Researcher: The target is the contact-dependent growth inhibition system immunity protein from Priestia: MSNQEMKLLRKQFKILNSFLGGIFHQDIESPESTWEEFIDEAIKDDMLILIQEIERFLETELSYQEKEEFIEENCFIYFPAINITPLKWLKQVQDELKRAVDLG

The starting antibody Fv is: VH: EVQLVQSGAEVKKPGSSVKVSCKASGGKFRRLTFSWVRQAPGQGLEWMGVINLYNDYIDYAQKFQGRVTITADESTSTAYMELSSLRSEDTAVYYCARIDHPRGGNSIYYWGQGTLVTVSS VL: NFMLTQPHSVSESPGKTVTISCTRSSGSIGRSYVQWYQQRPGSAPTTVIYRNNKRPSGVPDRFSGSIDSSSNSASLTISGLKTEDEADYYCQSYRRLTGRTVFGGGTKLTVL

Folding the sequences together gives this model.
């Protein structure tokens, strides 16, 4: 996708963008430990906001390839090294957030 | 090494706007995060907002939402903060601050020299 | 949102050691980096501690930072106190999801 299209998507999905780039930044030790630290600290209101934003993103009229590109370009996870595609990973993140909200 | 140089002092009338610039040297501009902070006379540091150039993320403190705009111009390696509908209470020194994060692995703030904005009739 | 609480002022004699506390109201202090800034009158702040306990180049090793998870606080410690250390000191941290930044209210250090 073009640079202008990416810029518009970052504004449209501001909270998802902040989660991807702010939590999974260049200086993380691993995606797994970063996730564990995030979810252990997360408050319910933040989890609910993020769940809703991920749902809006998954429902948007982007191709599979465009959704994968958005996730990959906005975080520092090397997905081949953890044997999962960007989109499948994001769906798992959402499922774990939903479970955490329900349990607590 | 990163250095931040801000525009000069300004005197403004109530109801007008001010746009403060912050020119960065060193590092890769598209990898920078800028925070804007102000300090009224005799007061503490007050966060205004942030821009992450890496992913075009922008956020503002609720107090300034609707009045502040933070932008950047890659061609000149310059970040901007514009504050509109100025009041006498907006008299302050305005600082840009930079962290080379998330990409630089460093959360340190580098501070500009500050820009005094005086709002008086 | 969270607050960072600092003592309003501290004082100590030259050559002694002072510690300035910074207590976080909610969420773990250890989950986000804490920075410390020194500000002398009429000057811009300068960073004396970043990433909890790191010193920028040029900051003397008598400045140190630490985290205490049990009290949910950060501390700035200045040993061998000098008169030029007289300044305002601010701690700073942020909220991880949004990057929203919080400064402590500041501590005035007097060296007598």

Modeller: All structures and binding outcomes discussed here are computed, not measured.

Researcher: Numbering each chain sequentially, with H: for heavy, L: for light and no prefix for the target, what does H:P102T in CDR-H3 do?

Modeller: Predicted affinity rises, and this candidate becomes the reference for further swaps. Proline rests against H25, whereas threonine only grazes D27. Elsewhere, L:L97 gains contact with L50. Removing the rigid ring may let the loop settle differently, but threonine's own contacts explain little.

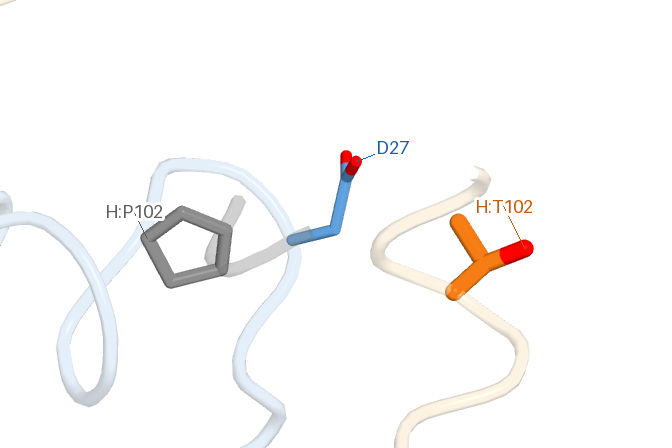
H:P102T near D27, with the old binder laid onto the new pose, the old side chain gray, the new orange and the target residue blue. Throughout, dashed lines are the polar contacts of just the one model drawn; the text goes by what most predictions agree on, which may be fewer bonds.

Researcher: What about H:Y57P in CDR-H2?

Modeller: It ranks far worse. Tyrosine lies against K14 and S18, while the proline candidate cannot be placed reliably. Proline removes the aromatic surface and restricts the backbone, and either could matter.

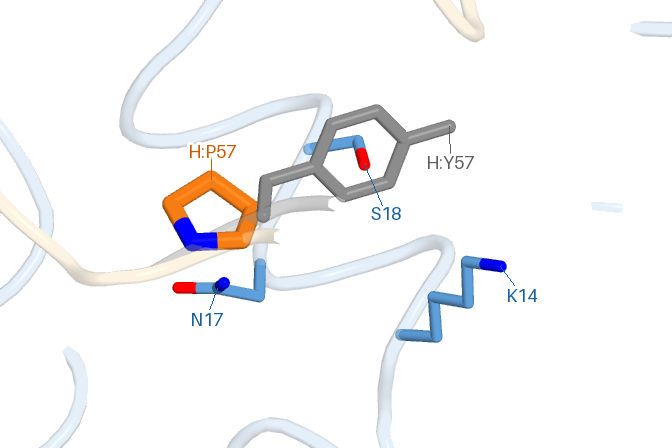
H:Y57P with target K14, N17 and S18.

Researcher: How does L:R96Q in CDR-L3 fare?

Modeller: Predicted affinity falls. Both side chains touch I23 and F38, but arginine's salt bridges to E37 and E41 give way to a hydrogen bond with E41. Losing charge pairing with this acidic patch is the likely cost.

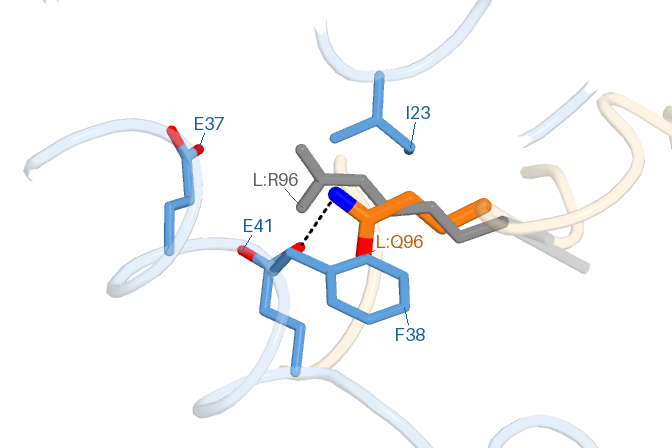
L:R96Q with target I23, E37, F38 and E41.

Researcher: And lysine there, L:R96K?

Modeller: It ranks about level, so the reference keeps arginine. Lysine retains the I23 and F38 contacts and the E41 salt bridge. The bridge to E37 disappears, which suggests it is dispensable.

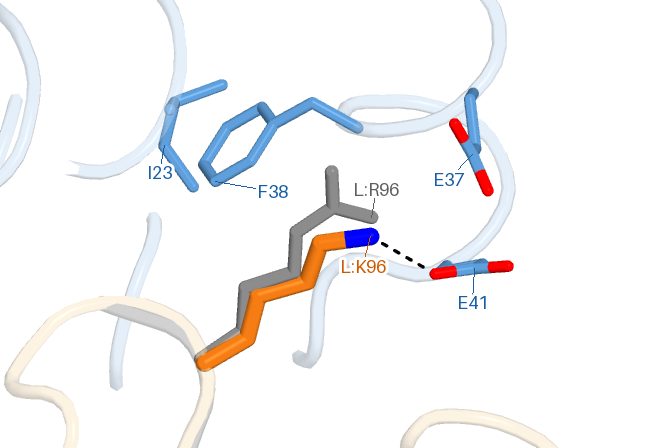
L:R96K with target I23, E37, F38 and E41.

Researcher: What happens with L:R96D?

Modeller: Predicted affinity falls sharply, and no dependable binding arrangement emerges. Aspartate would put a negative charge where arginine pairs with E37 and E41, so repulsion is plausible.

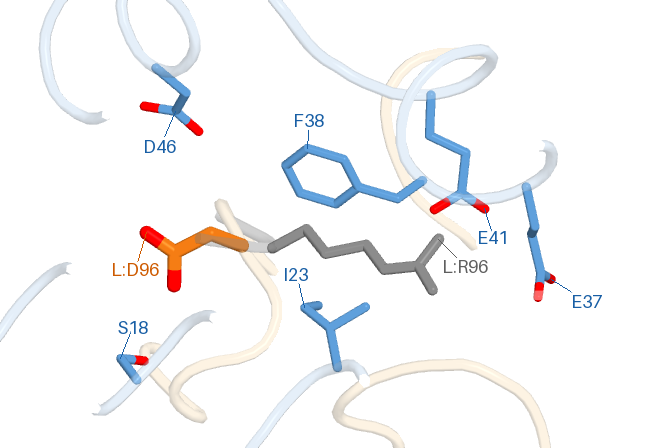
L:R96D laid onto the earlier design's pose, with target S18, I23, E37, F38, E41 and D46.

Researcher: Back in CDR-H2, what does H:Y54F do?

Modeller: This candidate ranks better and becomes the reference. Without the hydroxyl, the hydrogen bond to the E73 backbone is gone, but the ring keeps N74 and F76 and adds C75. H:N52 also gains a hydrogen bond to the G21 backbone. The site seems to value a snug nonpolar ring above the hydroxyl's bond.

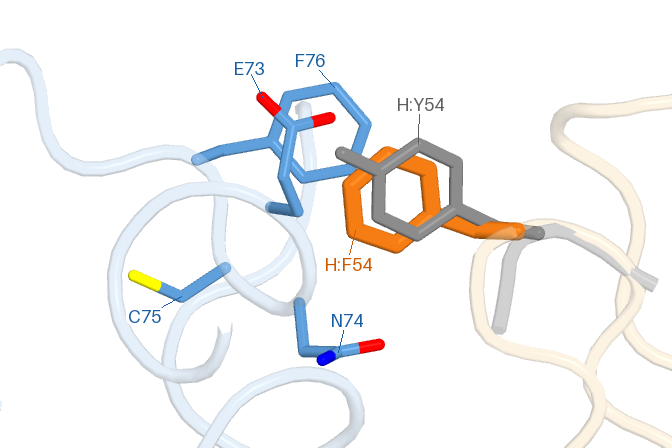
H:Y54F with target E73, N74, C75 and F76.

Researcher: And H:I58P in the same loop?

Modeller: It ranks far worse. Isoleucine hydrogen-bonds to K14 through its backbone, and with proline the complex is too uncertain to read. Proline has no amide hydrogen and limits backbone angles, so it may disrupt the geometry behind that bond.

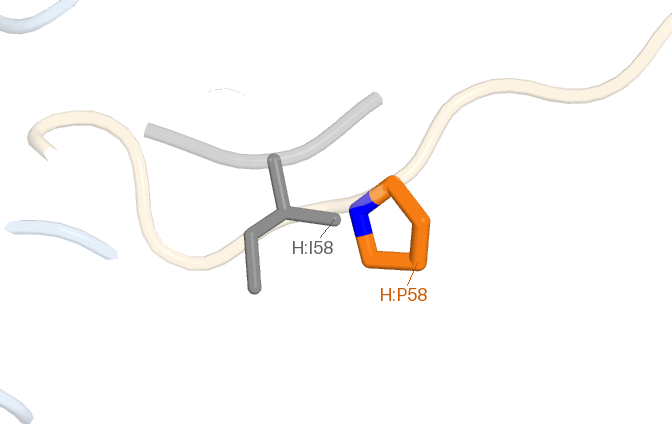
H:I58P, with no target residue near enough to be drawn.

Researcher: How does L:R95H in CDR-L3 compare?

Modeller: Predicted affinity falls. Arginine lies against D46 in a salt bridge, while histidine finds no lasting contact, probably because it is shorter and mostly neutral. Also lost are the hydrogen bonds from H:N52 to G21 and L:R31 to D40, and the contact between L:R96 and I23.

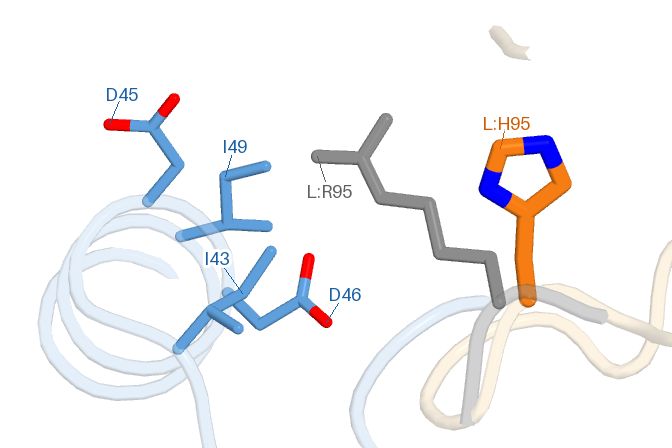
L:R95H with target I43, D45, D46 and I49.

Researcher: What does H:F54W do in CDR-H2?

Modeller: The candidate ranks far worse. Tryptophan keeps N74 and F76 but loses C75. Although H:D56 gains packing against K7 and R10, H:R31 lets go of Q26 and H:N52 loses its G21 bond. The larger ring may shift the neighbouring loops, making phenylalanine the best fit of the three aromatics.

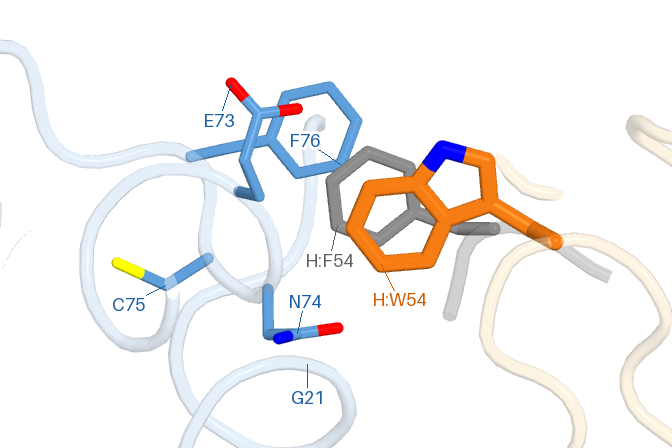
H:F54W with target G21, E73, N74, C75 and F76.

Researcher: Further along that loop, what about H:D59W?

Modeller: Predicted affinity falls steeply. Aspartate touches K14 and forms a salt bridge with it. Tryptophan spreads over K14, I15 and S18 and hydrogen-bonds to S18, but cannot pair with the charge. Other contacts rearrange, with H:Y57 trading K14 for G22. The added surface apparently cannot repay the lost bridge and the disturbance.

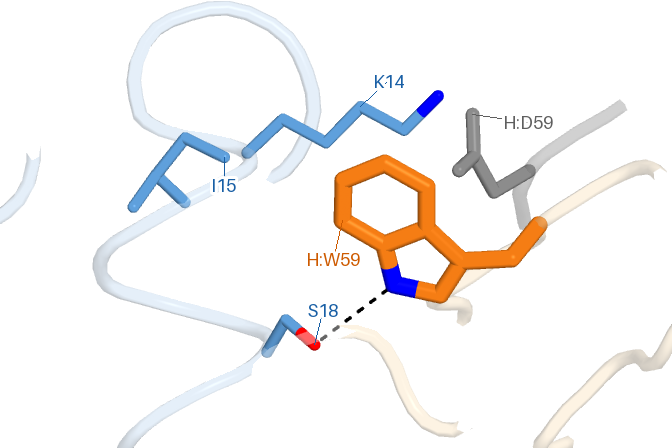
H:D59W with target K14, I15 and S18.

Researcher: How does L:L97I in CDR-L3 come out?

Modeller: It ranks far worse. Leucine nestles among I15, F19, D46, I49 and L50. Isoleucine keeps only D46, along with the backbone hydrogen bond to S18. The two are the same size, but isoleucine branches nearer the backbone, which probably keeps it from filling this largely hydrophobic site between helices.

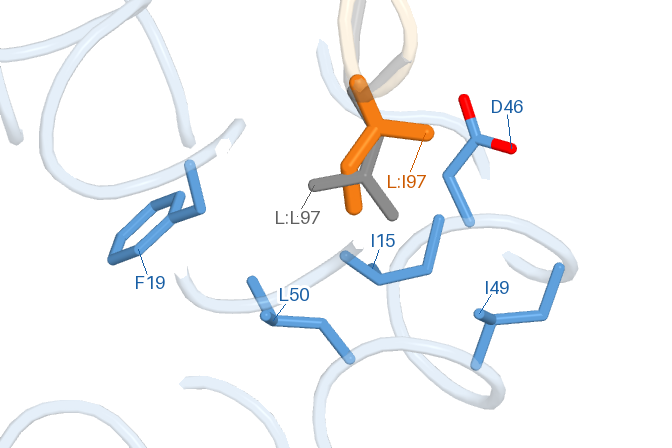
L:L97I with target I15, F19, D46, I49 and L50.

Researcher: And its neighbour, L:T98V?

Modeller: There is a large fall in predicted affinity. Threonine just brushes I15 and S18, and valine brushes only I15. H:H101 gains contact with D27, while H:N52 loses its G21 bond. These small changes do not explain the size of the drop.

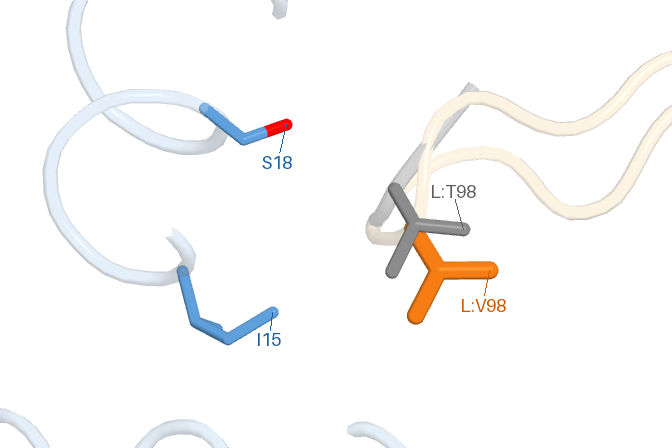
L:T98V with target I15 and S18.

Researcher: What does H:G105R in CDR-H3 do?

Modeller: Predicted affinity rises, making this the new reference. Glycine has no stable contact, whereas arginine hydrogen-bonds to both the backbone and side chain of S18 and lies against G22. Its reach and hydrogen-bond donors seem to outweigh losing the H:N52 bond to G21 and the L:R96 contact with I23.

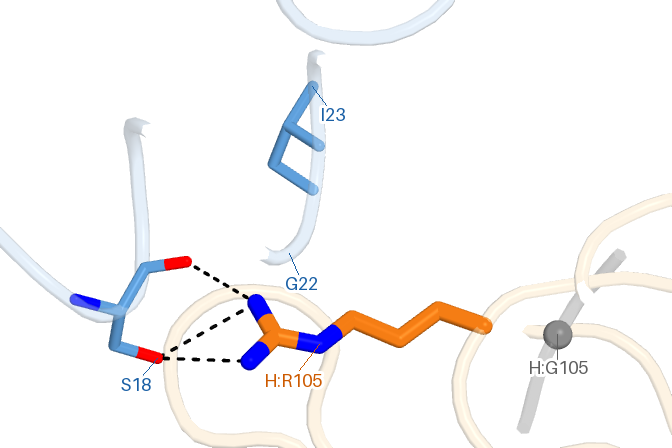
H:G105R with target S18, G22 and I23.

Researcher: How about H:Y57H in CDR-H2?

Modeller: It ranks worse. Histidine meets K14 and S18 just as tyrosine does, and H:R105 adds contact with I23, so the contacts give no clear cause. Taken with the proline result, it may mean that the larger aromatic side chain covers this helix better.

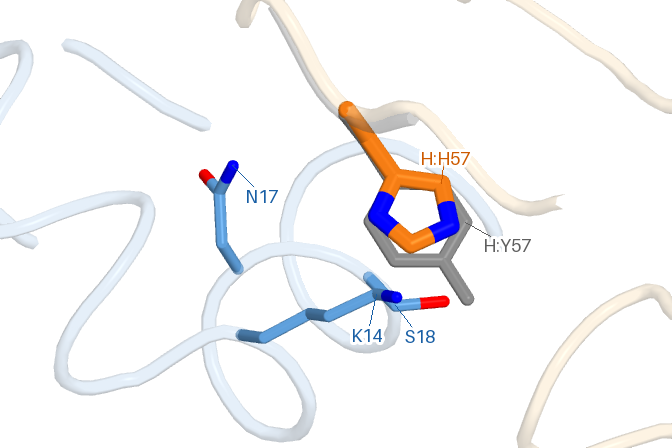
H:Y57H with target K14, N17 and S18.

Researcher: And H:N55L, also in CDR-H2?

Modeller: Predicted affinity falls a long way. Asparagine hydrogen-bonds to the side chain and backbone of N17 and touches N74, while its own backbone bonds to R10 and N17. The leucine candidate has no trustworthy placement. Leucine is similar in size but lacks the amide, so it probably cannot sustain that network.

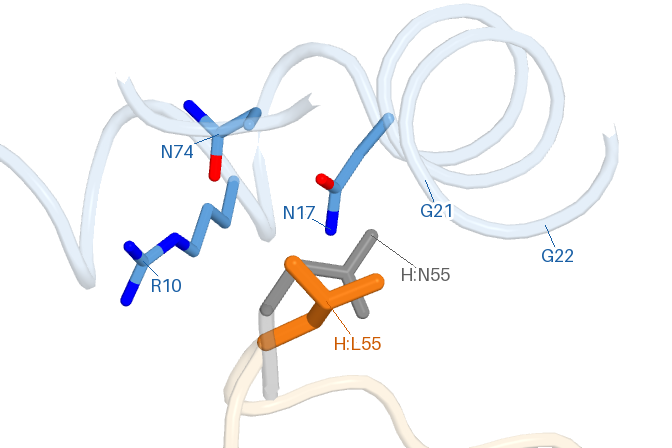
H:N55L with target R10, N17, G21, G22 and N74.

Researcher: What does L:R95H do on the current reference?

Modeller: It again ranks worse. The D46 salt bridge goes, with nothing persistent in its place, and L:R31 loses its D40 hydrogen bond and E41 packing. The same outcome in two backgrounds supports a role for charge pairing here.

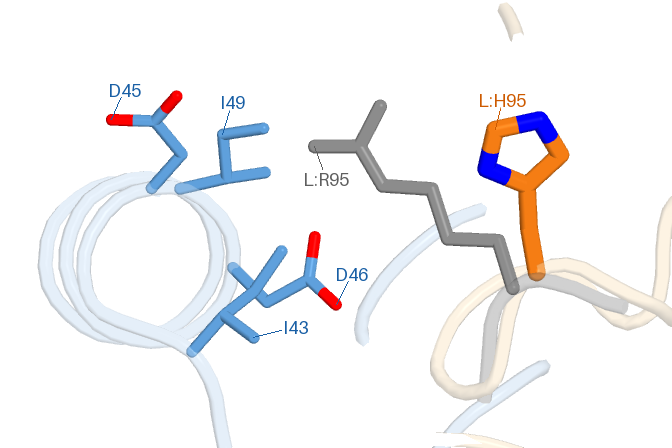
L:R95H beside target I43, D45, D46 and I49.

Researcher: And next door, L:R96H?

Modeller: Predicted affinity is essentially unchanged, and arginine stays. In this reference, arginine's contact is the E41 salt bridge. Histidine instead lies against I23 and F38, while L:R51 gains a salt bridge to E37. That bridge may compensate, so L:96 need not always supply the charge itself.

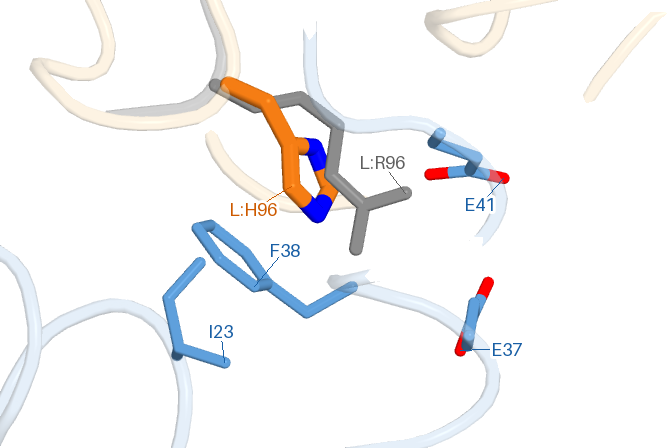
L:R96H with target I23, E37, F38 and E41.

Researcher: Which candidate is best overall?

Modeller: The one carrying H:P102T, H:Y54F and H:G105R, which ranks far better than the start and has a confidently predicted interface: VH: EVQLVQSGAEVKKPGSSVKVSCKASGGKFRRLTFSWVRQAPGQGLEWMGVINLFNDYIDYAQKFQGRVTITADESTSTAYMELSSLRSEDTAVYYCARIDHTRGRNSIYYWGQGTLVTVSS VL: NFMLTQPHSVSESPGKTVTISCTRSSGSIGRSYVQWYQQRPGSAPTTVIYRNNKRPSGVPDRFSGSIDSSSNSASLTISGLKTEDEADYYCQSYRRLTGRTVFGGGTKLTVL

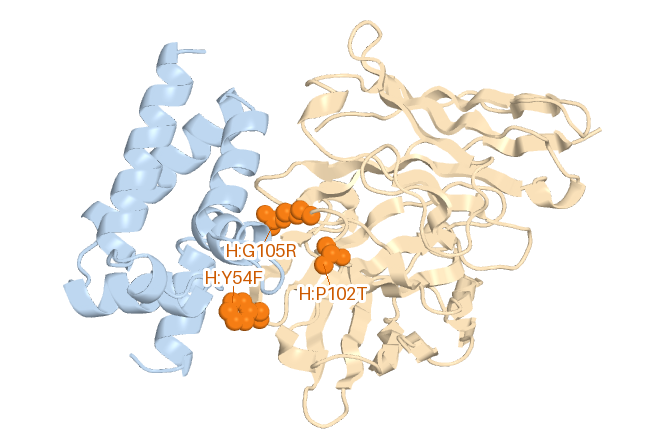
The whole final complex, with the target pale blue, the binder pale orange and side chains that differ from the start as orange spheres.

Researcher: What does this target want from a binder?

Modeller: The predictions favor matching two oppositely charged areas. Acidic H:D56 and H:D59 face R10 and K14, while basic L:R95 and L:R96 face D46 and E41. L:96 accepts lysine or histidine, but does worse with glutamine and far worse with aspartate.

They also favor particular shapes: phenylalanine at H:54 against N74, C75 and F76, tyrosine at H:57 over K14 and S18, and leucine at L:97 among I15, F19 and I49. Hydrogen bonds come from asparagine at H:55 to N17 and arginine at H:105 to S18. Threonine is preferred to proline at H:102 and to valine at L:98, for reasons the contacts leave unclear.

The predictions argue against proline at H:57 or H:58, tryptophan at H:54 or H:59, and histidine at H:57 or L:95. Similar size is no safeguard either, as both leucine at H:55 and isoleucine at L:97 sharply lower predicted affinity.